# Mutating a minibinder against a MaoC family dehydratase

The target was a MaoC family dehydratase from Rummeliibacillus.

Target sequence: MKKFITAEEILHYAKISKDNASIHIDKRAAQNAGFERPIVHGMYLMGFAQSIYLKAHPHQWIRQYEMRFLHSLLVDQEIELDFDVQENFVQVCCSTLGQQSIALGTFYVKEWDS

Starting binder: MRYRATRTAVIDVVLPRTGVRARVRVEPDIDPETGEPTVRVTIEFDDPRRRINGMEIFISITRALVEAEESGEIVDVTVN

The two are predicted to dock like this:
């Protein structure tokens, strides 16, 4: 699936999560750190991917979730999430349109009746 | 996403509104293509007993990580 993550969404996440590091908010601070624009919080991406999966699988919950963060993601950029669903685990790849892998995740799912 | 971790950090989180419990581990990692330092996050969730908003959990985990770093409970966990 594809998602355009806006600077406005990230400003909101920074406020509600209390992670207000300037690299996520201030263009000058991001540029001083070597990025064209502010960057997306890793925990935002982790939460977003989980939310998309669970919305499509309402009878499941996640017992364990691992994510490897490989590259920073700029705000106001489109990503693609690819889910490879297996019996008891799911692999997720988050990439940009240039097919650069941003993050790789694995989560292990259970049914609610367990 | 640019976390930096020079050693493994672990925290336990309990969501105040739902009682959901999670153990969060942040570990050093390496991008296999570039050799640059990266980070790996592993979260183990207890059975949440009821459906909850997935983002609410991650908002709470982020707050807990920030608080733990500010208090000195964990070190070298940087959210960039």
């Amino acid at each position: 699936m594809k998602k355009f993550i806006t600077a406005e969404e990230i400003l909101h996440y920074a406020k509600i999560s209390k992670d207000n590091a300037s690299i996520h908010i201030d263009k000058r601070a991001a540029q001083n750190a070597g990025f064209e624009r502010p960057i997306v919080h890793g925990m935002y991406l982790m939460g977003f991917a989980q939310s998309i999966y669970l919305k499509a699988h309402p009878h499941q919950w996640i017992r364990q979730y691992e994510m490897r963060f490989l590259h920073s993601l700029l705000v106001d950029q489109e990503i693609e999430l690819d889910f490879d669903v297996q019996e008891n685990f799911v692999q997720v790849c988050c990439s940009t349109l240039g097919q650069q892998s941003i993050a790789l995740g694995t989560f292990y799912v259970k049914e609610w009746d367990s | 996403m640019r976390y930096r971790a020079t050693r493994t950090a672990v925290i336990d989180v309990v969501l105040p509104r739902t009682g959901v419990r999670a153990r969060v581990r942040v570990e050093p990692d390496i991008d296999p293509e570039t050799g640059e330092p990266t980070v790996r996050v592993t979260i183990e969730f207890d059975d949440p007993r009821r459906r909850i908003n997935g983002m609410e959990i991650f908002i709470s985990i982020t707050r807990a990580l920030v608080e733990a770093e500010e208090s000195g409970e964990i070190v070298d966990v940087t959210v960039n």

Every structure and outcome below reflects a computed view of the interface, not a lab measurement.

## 1. Val41Trp

Let's talk about Val41Trp. On the binder's fourth strand, Val41 touched target Met46 and Phe69 and paired backbones with Met67. The mutation didn't change predicted binding, so the starting design remained the parent. Tryptophan kept those contacts and reached target Met43, but binder Val39 lost its backbone hydrogen bond to target Phe69, perhaps offsetting any gain.

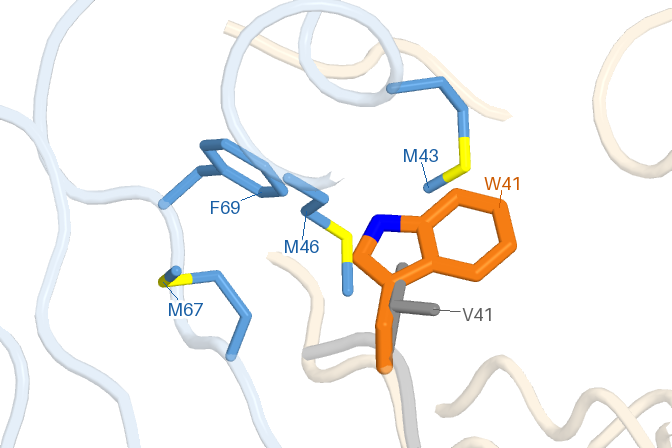
Val41Trp, with the old side chain gray, the new one orange, and target Met43, Met46, Met67 and Phe69 blue. These views use one predicted model apiece and draw its polar contacts as dashes; the description keeps to bonds found in a majority of the models.

## 2. Tyr3Arg and Phe45Tyr

Binder Tyr3, on the first strand, touched target Gly42, Met43 and Phe69, while fourth-strand Phe45 met target Ile62 and paired backbones with Arg63. Judged against the parent, the modelled hold was neither firmer nor looser, and neither mutation was kept. Arg3 retained only target Phe69, whereas Tyr45 added a hydrogen bond to target Gln50, so loss and gain may have cancelled.

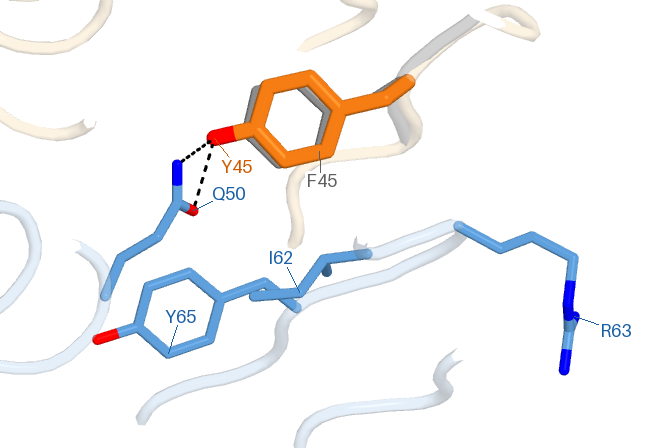
Phe45Tyr with target Gln50, Ile62, Arg63 and Tyr65.

## 3. Asp29Asn

Asp29, on the binder's third strand, formed a salt bridge with target Arg68. The predicted interface with Asp29Asn was about as good as the parent's, and aspartate stayed. Neutral asparagine only grazed that arginine, suggesting the bridge contributed little.

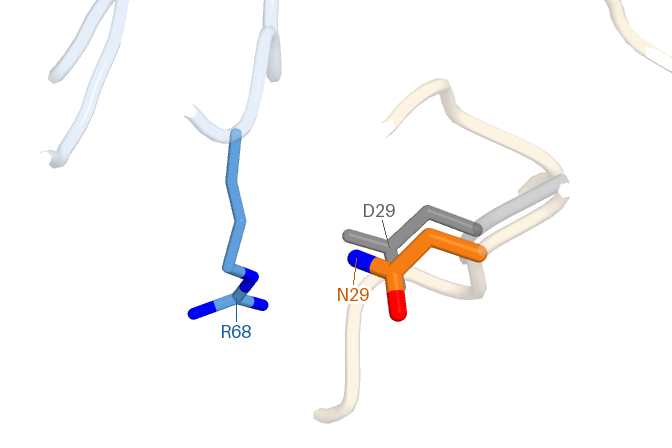
Asp29Asn beside target Arg68.

## 4. Ile43Val

Binder Ile43, on the fourth strand, rested against target Met46 and paired backbones with Tyr65. Predicted affinity was higher with Ile43Val, which became the parent. Valine kept the pairing but gave up the methionine contact, while binder Asp47 and Arg51 gained contacts with target Trp112. A smaller side chain that still favors a strand may have let the binder settle better.

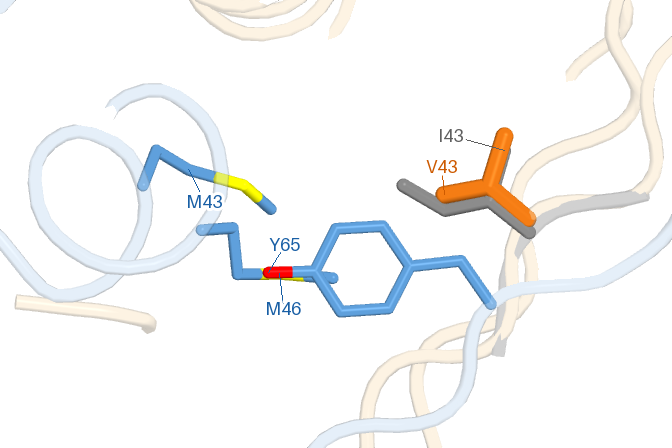
Ile43Val with target Met43, Met46 and Tyr65.

## 5. Thr8Pro

Thr8 sat in a binder loop without lasting target contact. Put simply, Thr8Pro was predicted to stick just as before, and the parent stood. Proline, which restricts backbone motion, did not engage the target either.

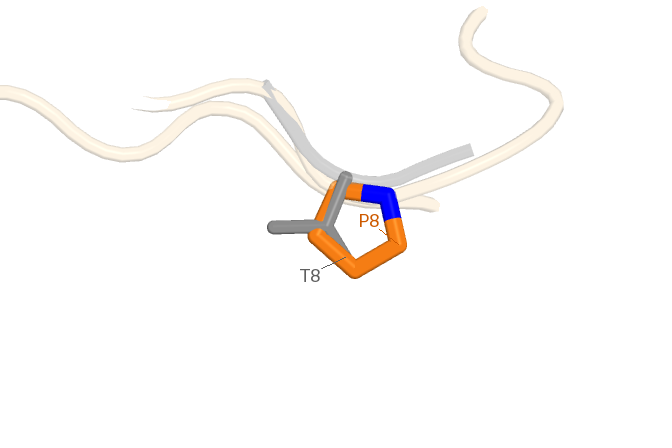
Thr8Pro, with no target residue near enough to draw.

## 6. Thr8Pro and Asp31Asn

Let's look at Thr8Pro together with Asp31Asn. The binder's third-strand Asp31 only brushed target Leu70. The pair helped predicted binding, and both were carried forward. Pro8 still made no steady contact, but Asn31 lay against target Leu70 and hydrogen-bonded to its backbone. An amide can donate a hydrogen bond where a carboxylate cannot. Since Thr8Pro alone was neutral, Asp31Asn probably drove the gain, though it was never tested without the proline.

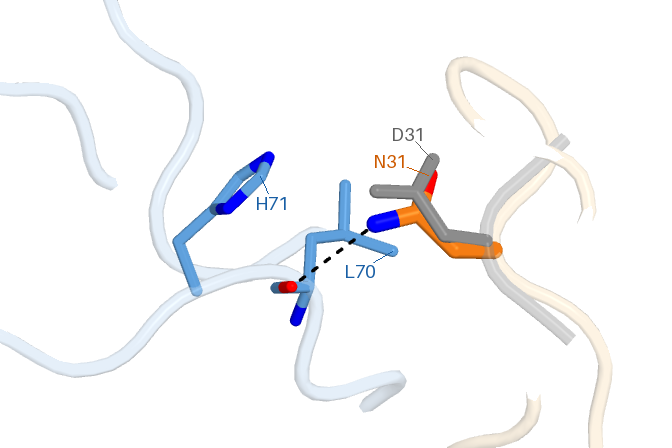
Asp31Asn with target Leu70 and His71.

## 7. Glu33Pro and Arg51Glu

In the binder's loops, Glu33 skimmed target Leu70, His71 and Ser101, while binder Arg51 leaned on target Pro58 and Trp112. Compared with the parent, the computed hold was looser, and the pair was dropped. Neither new residue kept a steady contact. Losing arginine's long side chain, reversing its charge or stiffening the other loop could each have been responsible.

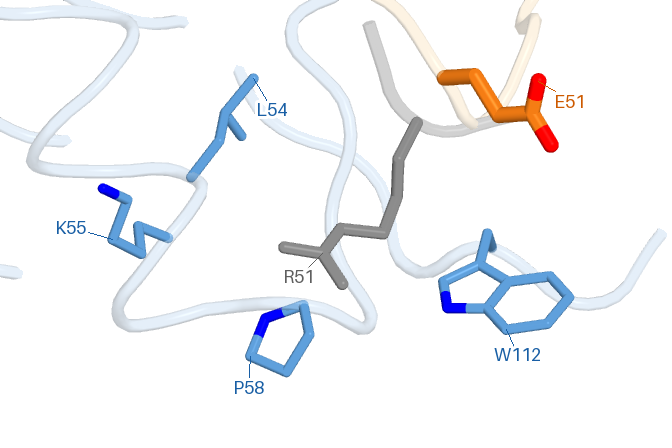
Arg51Glu with target Leu54, Lys55, Pro58 and Trp112.

## 8. Glu33Asp and Arg40Met

This variant changed the binder's lightly engaged Glu33 along with fourth-strand Arg40, which formed a salt bridge with target Glu66 but sat against the like-charged Arg68. The modelled interface roughly equalled the parent's, so neither mutation stayed. Asp33 grazed target His71, and Met40 touched only target Arg68. Methionine removed both an attraction and a repulsion, plausibly an even trade.

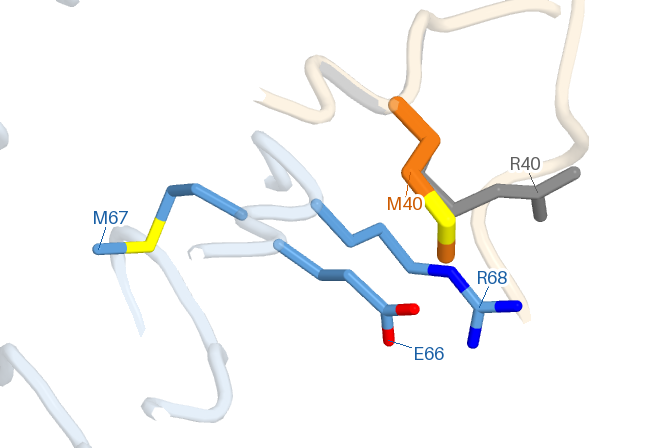
Arg40Met with target Glu66, Met67 and Arg68.

## 9. Asp29Glu and Ile61Arg

Binder Asp29 bridged to target Arg68, and Ile61, on the binder's helix, rested on target Met43. Predicted affinity for the double variant was far lower, and it was discarded. Glu29 preserved the salt bridge, whereas Arg61 left the methionine and hardly reached target Gln50. Placing a charge at a hydrophobic contact seemed the likelier culprit, although neither mutation was tested alone.

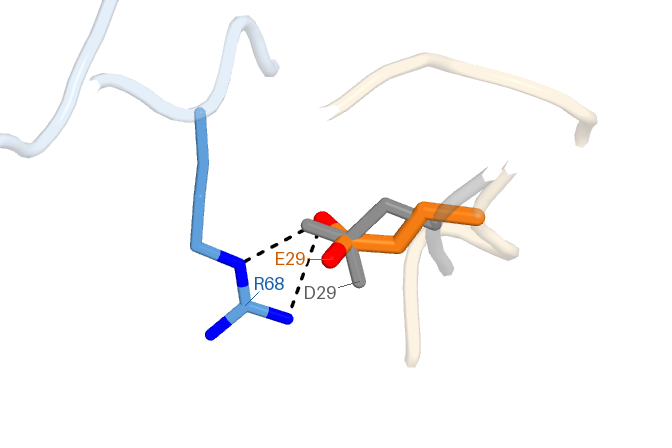
Asp29Glu beside target Arg68.

## 10. Arg51Lys

Binder Arg51 lay against target Pro58 and Trp112. In short, Arg51Lys was expected to stick as well as the parent, and was not adopted. Lysine made only glancing contact with the tryptophan, so close packing here appeared dispensable, at least with the positive charge preserved.

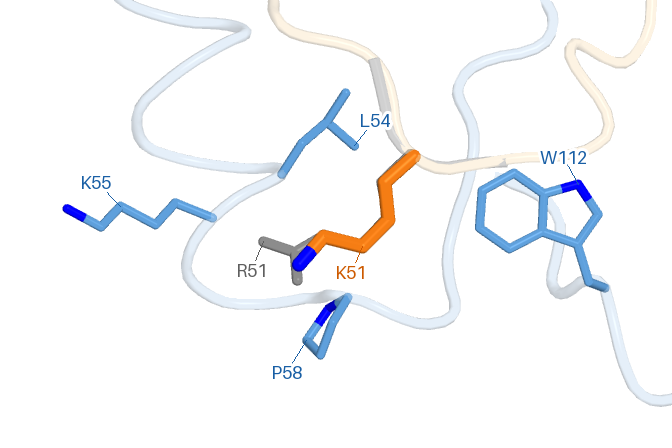
Arg51Lys with target Leu54, Lys55, Pro58 and Trp112.

## 11. Val79Ala

Consider Val79Ala, on the binder's fifth strand, where valine touched target Met43. It hurt predicted binding and was rejected. Alanine merely brushed target Gly42, and binder Ile61 also lost contact with target Met43. The shorter side chain probably thinned the hydrophobic cover around that methionine.

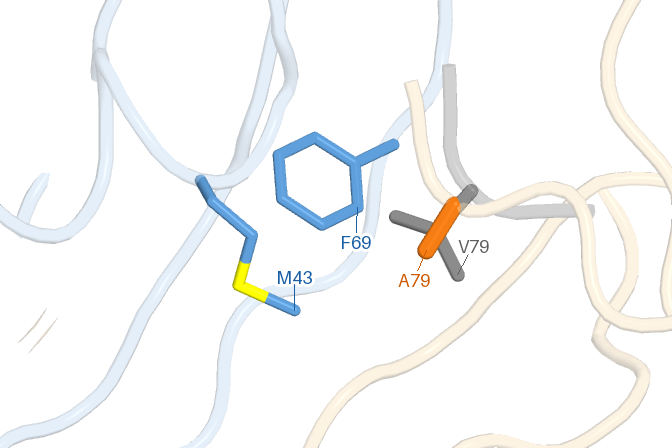
Val79Ala with target Met43 and Phe69.

## 12. Val39Ala

Binder Val39, on the fourth strand, shared a backbone hydrogen bond with target Phe69. Next to the parent, Val39Ala had a looser predicted hold, so valine stayed. Alanine kept the bond, leaving the result unexplained by direct contacts. Its weaker strand preference or reduced packing within the binder may have mattered.

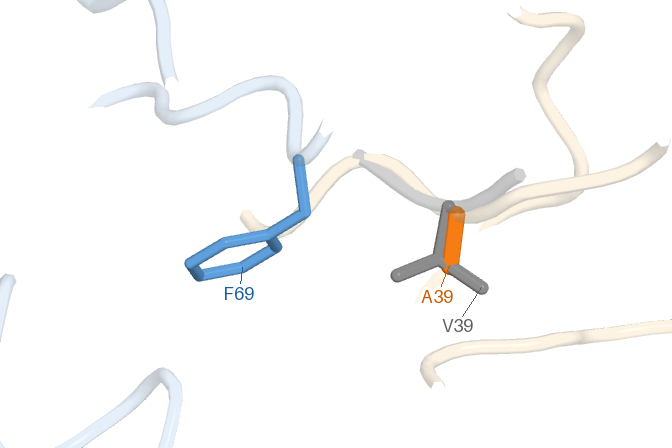
Val39Ala beside target Phe69.

## 13. Val79Pro

Here proline replaced binder Val79, the strand residue lying against target Met43. The computed interface was worse than the parent's, and the variant was set aside. Proline made no lasting target contact and may also have distorted the strand. As with alanine, losing the methionine contact was a plausible cause.

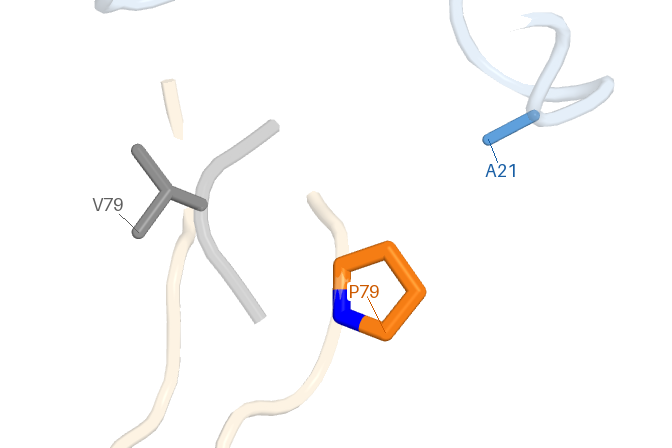
Val79Pro near target Ala21, with the old binder laid onto the new pose.

## 14. Thr62Tyr

Thr62, on the binder's helix, hydrogen-bonded to target Tyr13 and nestled against Ser17 and Asp19. Thr62Tyr had lower predicted affinity than the parent and was not kept. Tyrosine retained only the contact with target Asp19. Its ring was probably too large for a spot that suited a short hydroxyl side chain.

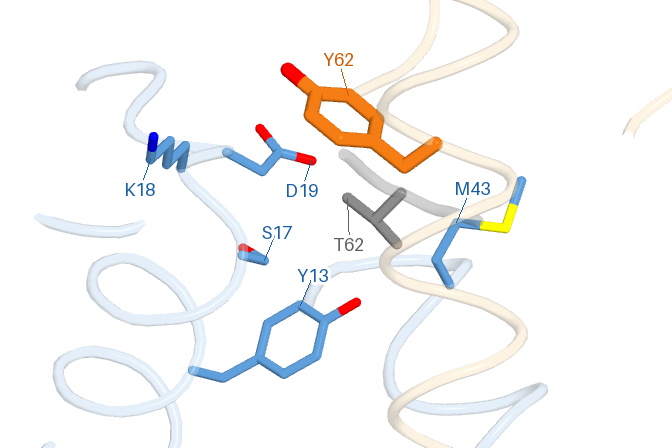
Thr62Tyr with target Tyr13, Ser17, Lys18, Asp19 and Met43.

## 15. Asp47Leu

In a binder loop, Asp47 touched target Trp61 and hydrogen-bonded to Trp112. Put simply, Asp47Leu was modelled as sticking no differently, so the parent remained. Leucine lost the hydrogen bond but still lay against target Trp61, suggesting that nonpolar contact served about as well.

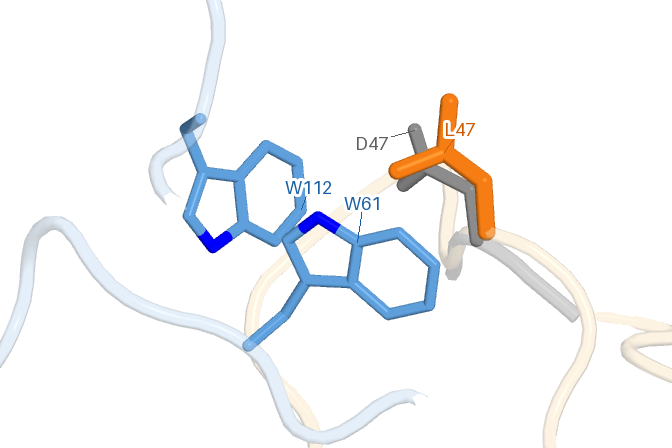
Asp47Leu with target Trp61 and Trp112.

## 16. Phe45Gln

Let's turn to Phe45Gln, where the binder's ring met target Ile62 and its backbone paired with Arg63. Predicted binding didn't change, and phenylalanine stayed. Glutamine kept the pairing, touched target Trp61 and hydrogen-bonded to the backbone of Ile62. Together with the earlier tyrosine variant, this suggested that the position tolerated different side chains while the backbone stayed paired.

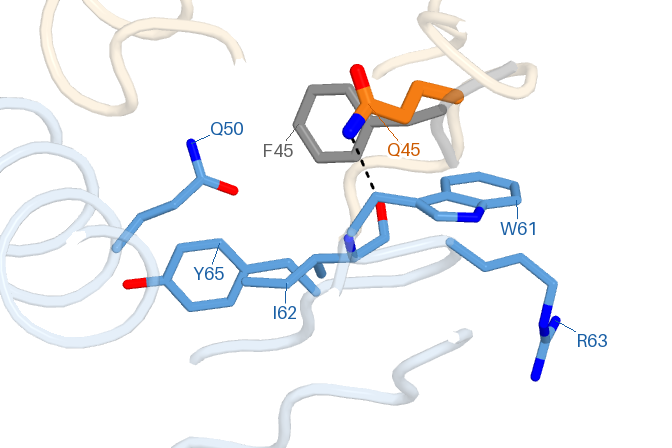
Phe45Gln with target Gln50, Trp61, Ile62, Arg63 and Tyr65.

## What the predictions favored

The best design overall carried Thr8Pro, Asp31Asn and Ile43Val, and its interface was predicted with confidence.

Final binder: MRYRATRPAVIDVVLPRTGVRARVRVEPDINPETGEPTVRVTVEFDDPRRRINGMEIFISITRALVEAEESGEIVDVTVN

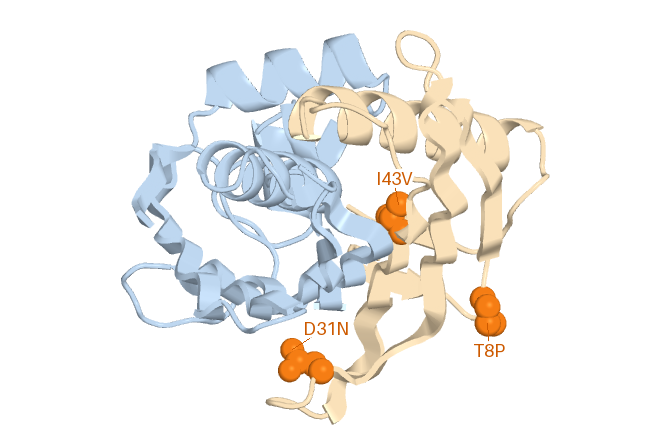
The final complex, with the target pale blue, the binder pale orange and side chains that differ from the start as orange spheres.

The predictions favored a binder strand, positions 39 to 45, paired along the target backbone from Arg63 to Phe69. Valine did better than alanine at 39 and better than isoleucine at 43, while 40, 41 and 45 accepted other side chains. Nearby, they favored asparagine at binder position 31, bonding to the backbone of target Leu70.

Around target Met43, the preferred binder side chains were hydrophobic: Phe58, Ile61, Leu65 and Val79. Binder Met55, Ile59 and the small, polar Thr62 met target Tyr13. Positions 55, 58, 59 and 65 were never varied, so their importance was inferred from contacts alone.

The salt bridges from binder positions 29 and 40 looked optional. The predictions argued against alanine at 39, alanine or proline at 79, and a bulky ring at 62. Less certainly, because these mutations came in pairs, they also argued against arginine at 61, and against combining proline at 33 with a negative charge at 51.